# A minibinder against a Cylindrospermum antitoxin

The target is an addiction module antitoxin from Cylindrospermum, or possibly one domain of it.

Target sequence: MKLVWSPTSKRHLVAIKEYLVDRNPKTAESVILAIQSSAKALKKTPFIGRPGRVEGTRELVIQKTSFIVVYSVTERVEILAVIHSSRMWPDSFST

The site is mostly helical. It combines the target's nonpolar Pro7, Leu13 and Val14 with its charged Lys10, Arg11, Lys17 and Glu18, along with Gln36 and a strand residue, Trp5. The binder has 92 residues and meets this surface mainly through helices 3 and 5.

Starting design: QSKMAKEANEAKEEAEKNKDKDGKLSKKIVKKAIKIIKKYIKEDGIVNSVVVVASYLPKEELEKLLKYAKKKKGKNAKKIVSDLELLLSMEQ

Folding the sequences together gives this model.
Amino acid sequence: MKLVWSPTSKRHLVAIKEYLVDRNPKTAESVILAIQSSAKALKKTPFIGRPGRVEGTRELVIQKTSFIVVYSVTERVEILAVIHSSRMWPDSFST
Amino acid sequence: QSKMAKEANEAKEEAEKNKDKDGKLSKKIVKKAIKIIKKYIKEDGIVNSVVVVASYLPKEELEKLLKYAKKKKGKNAKKIVSDLELLLSMEQ
Repeated sequence: MKLVWSPTSKRHLVAIKEYLVDRNPKTAESVILAIQSSAKALKKTPFIGRPGRVEGTRELVIQKTSFIVVYSVTERVEILAVIHSSRMWPDSFST
Repeated sequence: QSKMAKEANEAKEEAEKNKDKDGKLSKKIVKKAIKIIKKYIKEDGIVNSVVVVASYLPKEELEKLLKYAKKKKGKNAKKIVSDLELLLSMEQ
């Protein structure tokens, strides 16, 4: 199954990298790799994440981090957002 | 300060309005976005605005922009190279 990152999710991942690099550079690399690897695994197991808070979405908790990948499954896996687990969820992921 | 940020926000809004179902932009919008990004690479501007615009660029344009940025010196250029490398790693 194809996997696509939305522009919003790309910006989220870059922002996470920049935040972590300022605080703990070694952690930044491992967290970014864990997020990307877990998201890529959705190509083979797209329904492993839980049903998302937002209708039509699913959520994958990234082990050993505080991040959650929000995605949808249609004819492809689309990564909609990467959000810190403590943040408030928006009503939709259209951007 | 805010002139560069205003240009980046306007480019972001135009990109969001004009992307196709695959998230791709017209050639006109791509050229405008690249011009803004190159301006930020040369100047002491807000680097976060570059990432907003670059997130909409197709892979081929990101590759060209990365080559351009690698030829430039300064901390803005180095930070933008790092951000572009991450963006490229998410392209198919």

All structures here, and all judgements of whether binding rises, falls or holds, come from computation rather than measurement. Each step substitutes binder residues in the baseline, the best design so far, and its substitutions are carried forward only if it becomes the new baseline.

## Helix 5 and the nonpolar patch

Step 1 combines Lys19Ala, Leu86Asn, Met90Gln and Glu91Leu. Predicted affinity falls sharply, and the variant cannot be placed reliably on the target. In the baseline, Leu86 covers the target's Leu13, Val14 and Lys17, Met90 lies against its Trp5, Lys10 and Leu13, and Glu91 forms a salt bridge with its Lys10. Polar amides probably suit this greasy patch poorly, and leucine cannot keep the salt bridge.

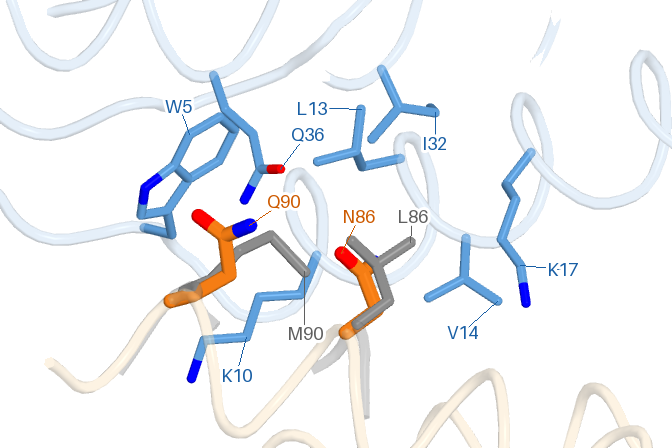
Met90Gln and Leu86Asn laid onto the earlier pose near the target's Trp5, Leu13 and Val14, with old side chains gray, new ones orange and target residues blue. Throughout, dashed lines are the polar contacts of just the one model drawn; the text follows the consensus of the predictions, so the two can differ.

Step 2 makes Lys21Glu, Ser55Leu, Asp83His and Ser89His, and the modelled interaction gets weaker. His83 still touches the target's Val14 but lacks the salt bridge that Asp83 makes with its Lys17. His89 gives up the serine's hydrogen bond to target Gln36, while Leu55 shifts from the target's Pro7 and Arg11 to its Lys10 and Arg11. The lost polar bonds may account for the decline.

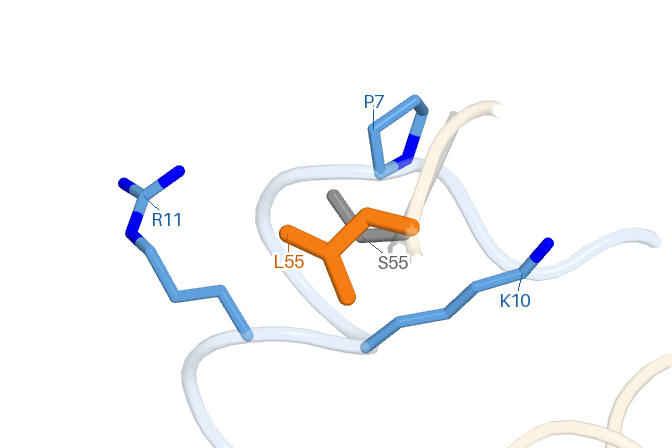
Ser55Leu beside the target's Pro7, Lys10 and Arg11.

Step 3 introduces Lys21Gly, Ser55Lys, Asp83Ser and Met90Asp. The set is predicted to be very harmful, and no dependable complex emerges. Asp90 would put a charge against the target's Trp5 and Leu13, where shedding its water is costly. Lys55 would bring a positive charge close to the target's Lys10 and Arg11. Either could contribute.

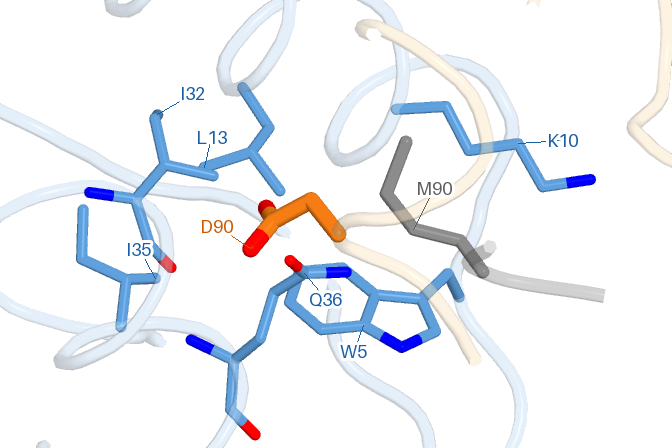
Met90Asp superimposed on the earlier pose, with the target's Trp5, Lys10 and Leu13.

With Ser55Thr, Leu87Tyr and Met90Tyr in step 4, predicted affinity decreases. Tyr87 keeps the leucine's contacts with the target's Lys10 and Val14. Tyr90 keeps the methionine's partners and adds a hydrogen bond to target Gln36, but the binder's Ser89 loses its own bond to that residue. Thr55 bonds to target Arg11, yet both it and the binder's Tyr56 leave target Pro7. The new bonds seem not to repay these losses.

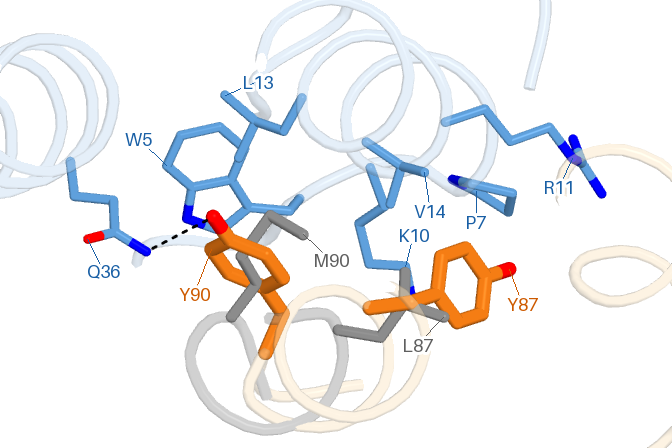
Met90Tyr and Leu87Tyr among the target's Trp5, Lys10, Val14 and Gln36.

Step 5 brings Leu86Arg, Leu87His and Met90Ala, and the modelled interface deteriorates severely, leaving the binder's position uncertain. All three original side chains cover nonpolar target surface. Arginine would place a charge by the target's Leu13 and Lys17, histidine is more polar than leucine, and alanine is probably too short to reach its Trp5. The starting design remains the baseline.

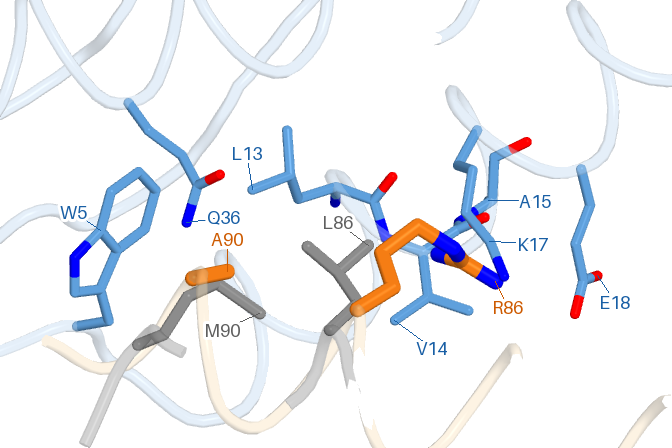
Leu86Arg and Met90Ala overlaid on the earlier pose near the target's Trp5, Leu13 and Lys17.

## The polar edge and the end of helix 5

Step 6 tries Lys19Met, Ser49Gly, Asp83Asn and Leu87Phe. The combination is predicted to be harmless, though no better, and is not adopted. Asp83 pairs with the target's Lys17 but sits near its like-charged Glu18, whereas neutral Asn83 hydrogen-bonds to both. Phe87 meets the target's Lys10 and Val14 as leucine does, Met19 only grazes its Pro7, and position 49 makes no lasting contact with either residue. The binder's Ser55 gains a hydrogen bond to target Arg11.

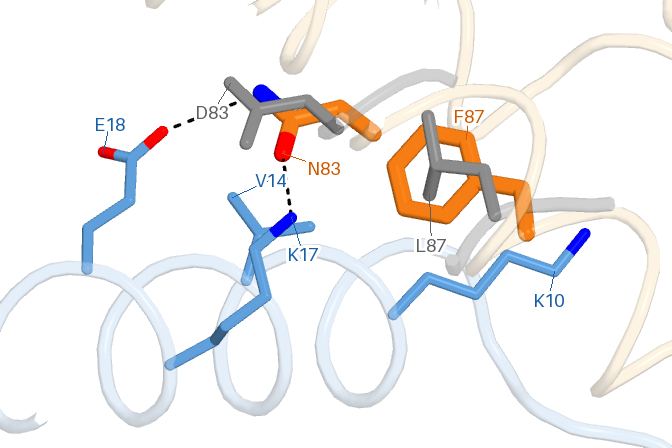
Asp83Asn and Leu87Phe facing the target's Lys10, Val14, Lys17 and Glu18.

Step 7 makes Lys19Ile, Met90Val and Gln92Leu. Predicted affinity rises, and this variant becomes the baseline. Val90 stays against the target's Trp5 and Lys10, trading its Leu13 for its Gln36. Ile19 and Leu92 make no persistent contact, where their predecessors made only faint ones. Elsewhere, the binder's Ser55 hydrogen-bonds to target Arg11, and the binder's Lys12 no longer sits near that like charge. These shifts may help, but no single substitution can be credited.

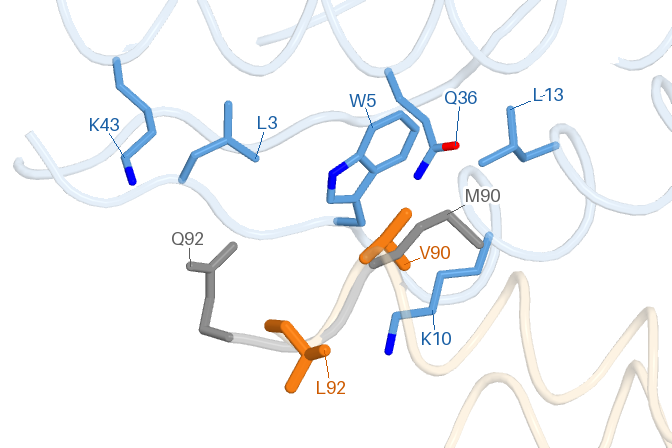
Met90Val and Gln92Leu with the target's Leu3, Trp5, Lys10, Gln36 and Lys43.

In step 8, Val47Ile, Tyr56Arg, Asp83Glu and Glu91Asn make the modelled interaction much weaker, with no trustworthy placement of the binder. Tyr56 rests on the target's Pro7 and hydrogen-bonds to its Arg11, which an arginine might instead repel. Asn91 cannot form the salt bridge to target Lys10, and the longer Glu83 keeps a negative charge near target Glu18.

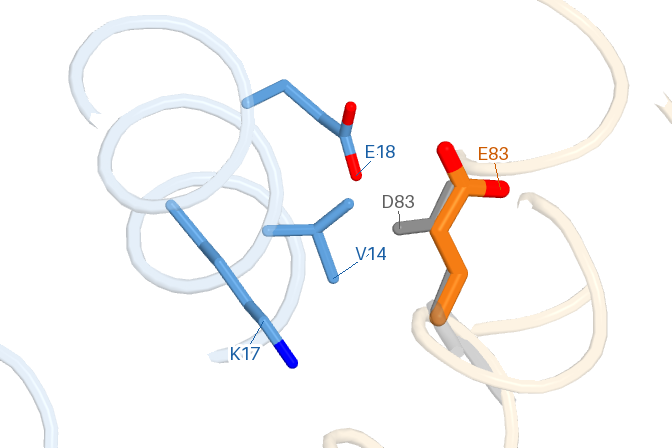
Asp83Glu next to the target's Val14, Lys17 and Glu18.

Step 9 combines Lys21Gln, Ser82Tyr and Leu86Glu. Predicted affinity drops steeply and the docking becomes unreliable. Ser82 hydrogen-bonds to the target's Lys17, a role that bulky tyrosine may not fill. Glu86 could in principle pair with that lysine, but it would also put a carboxylate over the target's Leu13 and Val14, probably a poor exchange.

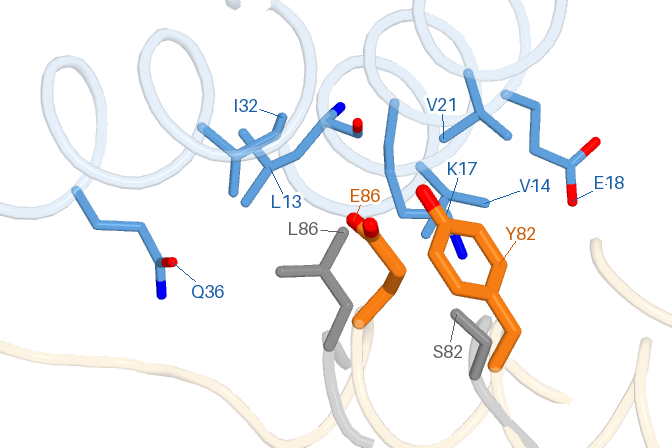
Leu86Glu and Ser82Tyr laid onto the earlier pose by the target's Leu13, Val14 and Lys17.

Step 10 introduces Lys79Asn, Leu86Tyr, Leu87Met and Glu91Leu, which together are predicted to be highly harmful. The model offers no convincing bound arrangement. Lys79 only brushes target Glu18 in this baseline, so the other changes are likelier causes. Tyrosine may crowd the space Leu86 fills beside target Leu13, flexible Met87 may fit less snugly, and Leu91 again forfeits the salt bridge.

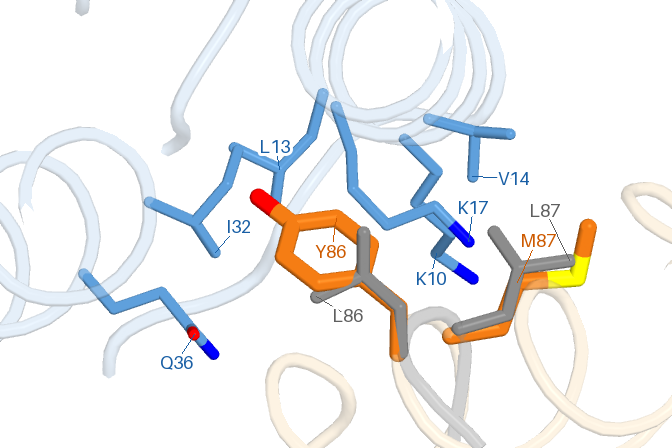
Leu86Tyr and Leu87Met superimposed on the earlier pose near the target's Lys10, Leu13 and Val14.

## Helices 3 and 5 around the target's Arg11 and Val14

Step 11 makes Lys21Ala, Gly23Ser, Leu86Ile and Leu87Val, and the modelled interface deteriorates. Positions 21 and 23 stay clear of the target, and Ile86 keeps all the leucine's partners. The shorter Val87, however, loses target Lys10 and scarcely reaches target Val14. Helix 3 also appears to slide: the binder's Val47 and Asn48 gain contacts as its Val51, Val52 and Ser55 lose some. Nonpolar character alone may be insufficient without the right reach.

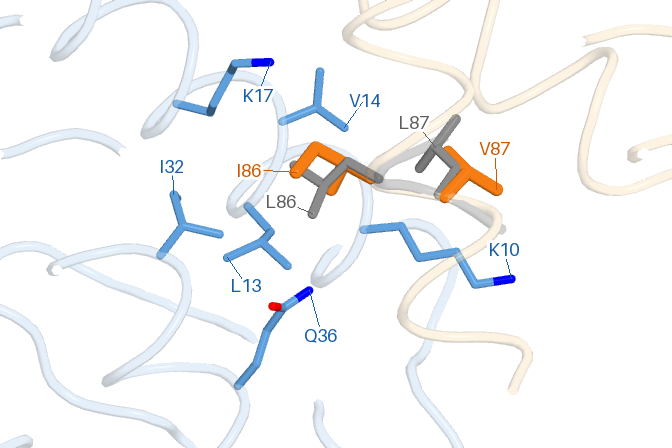
Leu86Ile and Leu87Val against the target's Lys10, Leu13, Val14 and Lys17.

With Val51Gln, Ser55Thr and Val90Phe in step 12, predicted affinity decreases greatly. Gln51 exchanges contact with the target's Arg11 for a hydrogen bond to its Glu18, and Phe90 reaches its Leu13 in place of Gln36. The clearest loss is at position 55. Serine touches the target's Pro7, Lys10 and Arg11, with a backbone hydrogen bond to Lys10 and another bond to Arg11, whereas threonine merely leans on Arg11. Even an added methyl group may be awkward here.

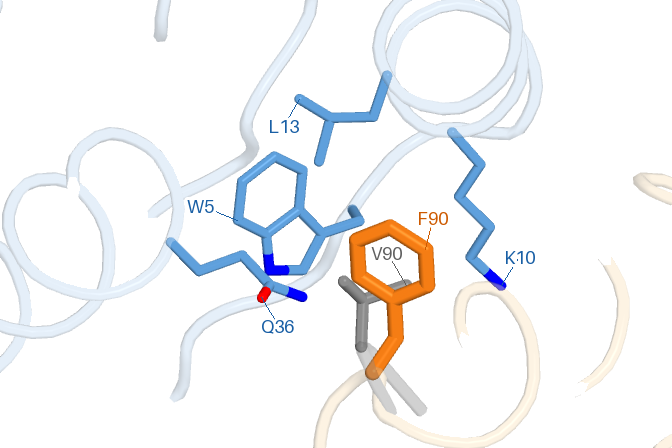
Val90Phe beside the target's Trp5, Lys10, Leu13 and Gln36.

Step 13 tries Tyr56Trp, Leu86Arg and Leu87His. The modelled interaction gets far weaker, and no credible binding mode is found. Trp56 lacks the tyrosine hydroxyl, a likely partner for target Arg11. The other two substitutions recur from step 5, this time with position 90 untouched, which supports the inference that the target's Leu13 and Val14 need nonpolar cover.

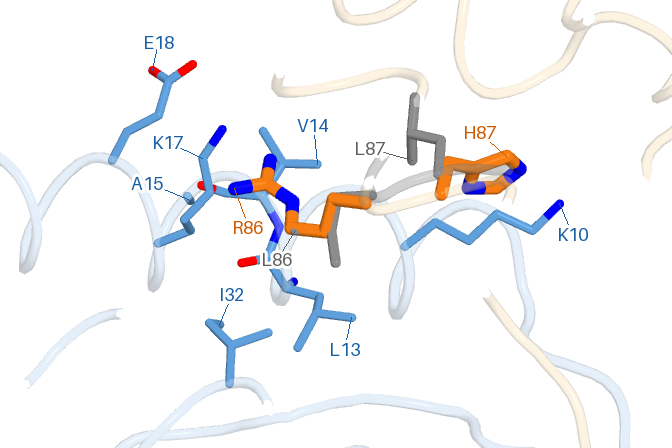
Leu86Arg and Leu87His overlaid on the earlier pose near the target's Leu13, Val14 and Lys17.

Step 14 brings Ser55Asn, Leu87Gln, Ser89Asp and Val90Leu. Predicted affinity falls a long way, and the complex is poorly defined. Gln87 would set an amide against target Val14, Asn55 needs more room than serine, and Asp89 alters the group bonded to target Gln36. Leu90 is the mildest change chemically, but its effect cannot be separated.

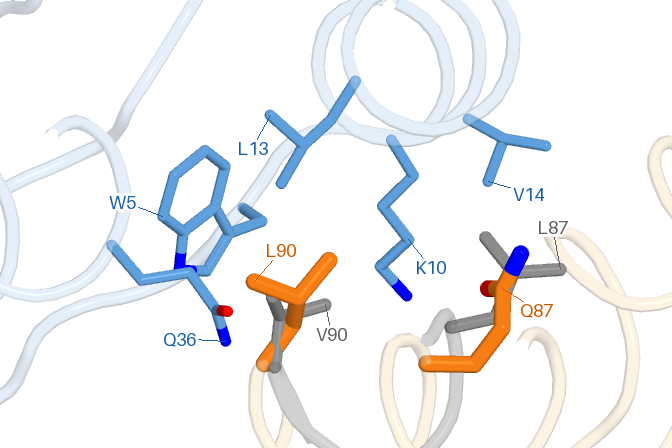
Val90Leu and Leu87Gln with the target's Trp5, Lys10, Val14 and Gln36.

In step 15, Val52Asn, Ser55Gln and Val90Gly are predicted to be strongly harmful, yielding no reliable placement. Val52 lies along target Arg11, whose carbon stem suits a nonpolar neighbour, and Gln55 may be too long for the serine's niche. Gly90 leaves no side chain to cover target Trp5 and could also loosen the helix.

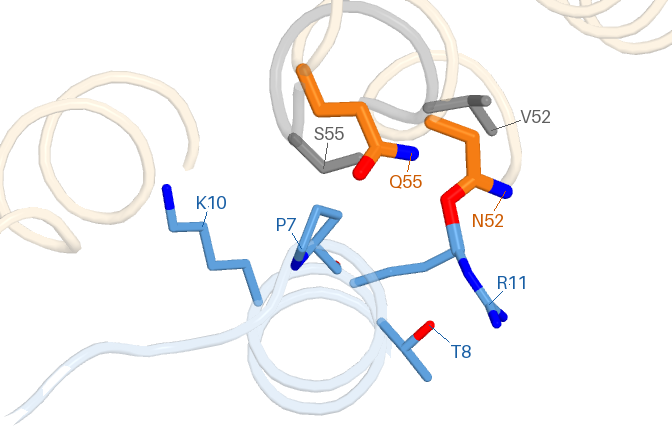
Ser55Gln and Val52Asn near the target's Pro7, Lys10 and Arg11.

## From the target's Lys17 to its Gln36 and Trp5

Step 16 combines Met4Phe, Ser82Lys, Ser89Lys and Val90Tyr. The modelled interface deteriorates drastically, and the binder's orientation is left in doubt. Met4 has no regular target contact, but the two serines hydrogen-bond to the target's Lys17 and Gln36. Lysines would add length and positive charge beside an already basic surface, and Tyr90 would add bulk.

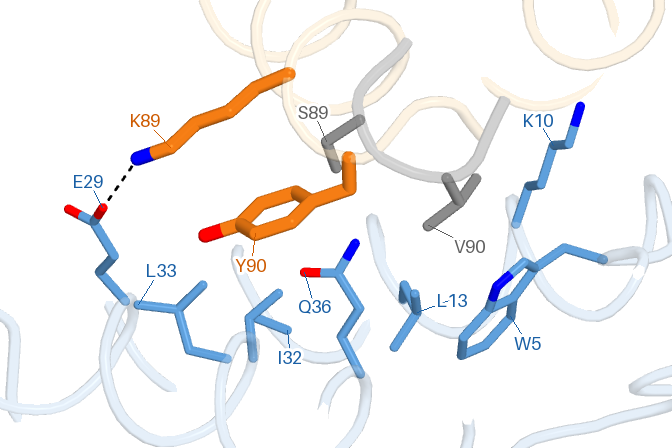
Val90Tyr and Ser89Lys by the target's Trp5, Lys10, Ile32 and Gln36.

Step 17 makes Val51Pro, Tyr56Asn, Leu86Phe and Leu87Tyr. Predicted affinity decreases sharply, with no well-supported complex. Proline may distort helix 3 where Val51 meets the target's Arg11 and Val14, and Asn56 removes the ring that rests on its Pro7. Neighbouring aromatic rings at 86 and 87 might also overfill the space the leucines occupy.

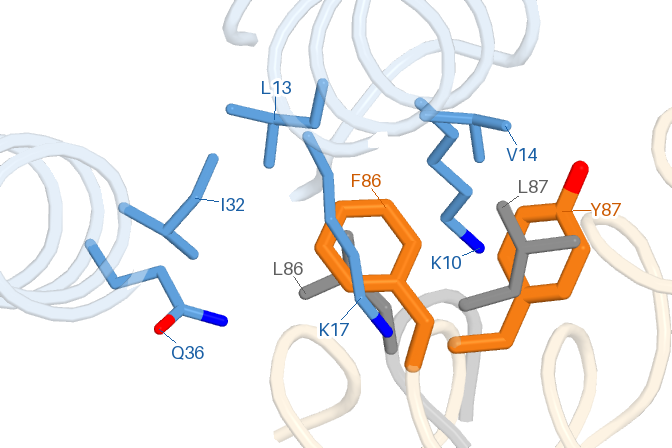
Leu86Phe and Leu87Tyr facing the target's Lys10, Leu13, Val14 and Lys17.

Step 18 introduces Asp83Ser, Ser89Ala, Val90Leu and Glu91Asp, and the modelled interaction gets weaker. Leu90 adds target Leu13 to the valine's contacts, and Asp91 preserves the salt bridge to target Lys10. Ser83, however, bonds to the target's Glu18 while abandoning its Val14 and Lys17, and Ala89 cannot bond to its Gln36. The binder's Ser55 and Tyr56 also lose their hydrogen bonds to target Arg11. These losses probably outweigh the extra packing.

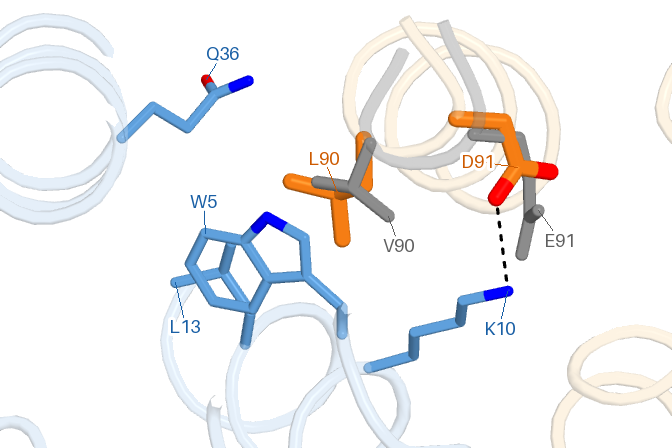
Val90Leu and Glu91Asp beside the target's Trp5, Lys10, Leu13 and Gln36.

With Ile19Met, Asp83Asn, Leu87Phe and Val90Met in step 19, predicted affinity increases greatly, and the variant becomes the baseline. Met19 settles against target Pro7, which Ile19 does not steadily reach. Asn83 hydrogen-bonds to the target's Lys17 and Glu18, removing the like-charge pairing while still touching its Val14. Phe87 covers the target's Lys10 and Val14, and Met90 regains its Leu13 in place of Gln36.

This variant differs from that of step 6, which showed no gain, only in having Ser49 and Leu92. Neither has a steady target contact, so the contacts do not fully explain the size of the gain.

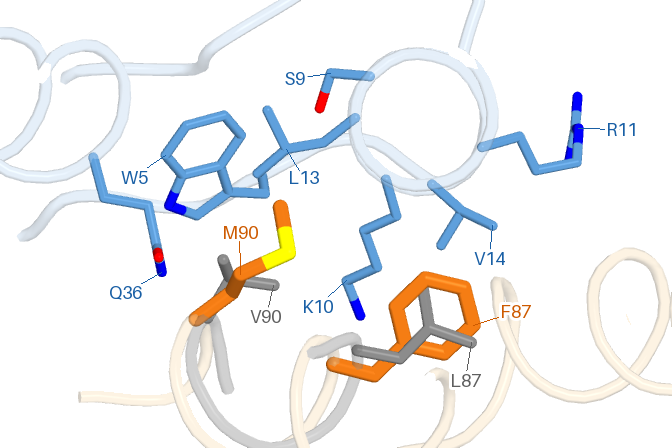
Val90Met and Leu87Phe among the target's Trp5, Lys10, Leu13 and Val14.

## The complex as a whole

The best design overall is that of step 19. It carries Lys19Met, Asp83Asn, Leu87Phe and Gln92Leu relative to the start, with a confidently modelled interface and far higher predicted affinity.

Final design: QSKMAKEANEAKEEAEKNMDKDGKLSKKIVKKAIKIIKKYIKEDGIVNSVVVVASYLPKEELEKLLKYAKKKKGKNAKKIVSNLELFLSMEL

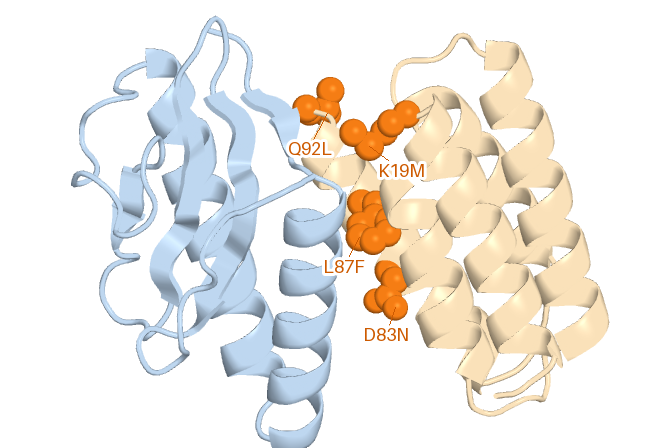
The whole final complex, with the target pale blue, the binder pale orange and side chains that differ from the start as orange spheres.

## What this target wants

Because substitutions always come in groups, the preferences at single positions are inferences. The predictions favor a nonpolar core on binder helix 5: leucine at 86 over the target's Leu13 and Val14, phenylalanine or leucine at 87 against its Lys10 and Val14, and methionine at 90 against its Trp5 and Leu13, with valine also tolerated.

Around that core, they favor polar binder residues matched to their target partners: Ser82 for Lys17, Asn83 for both Lys17 and Glu18, Ser89 for Gln36, and Glu91 for Lys10. On the other side, the binder's small Ser55 fits among the target's Pro7, Lys10 and Arg11. The binder's Tyr56 and Met19 cover target Pro7, and its Val51 covers target Val14.

The predictions disfavor charged or polar side chains at binder positions 86, 87 and 90, rings at 86 or 90, and core residues too short to reach the target. They also argue against enlarging Ser55, giving up the serines' hydrogen bonds, or adding positive charge near the target's lysines and Arg11.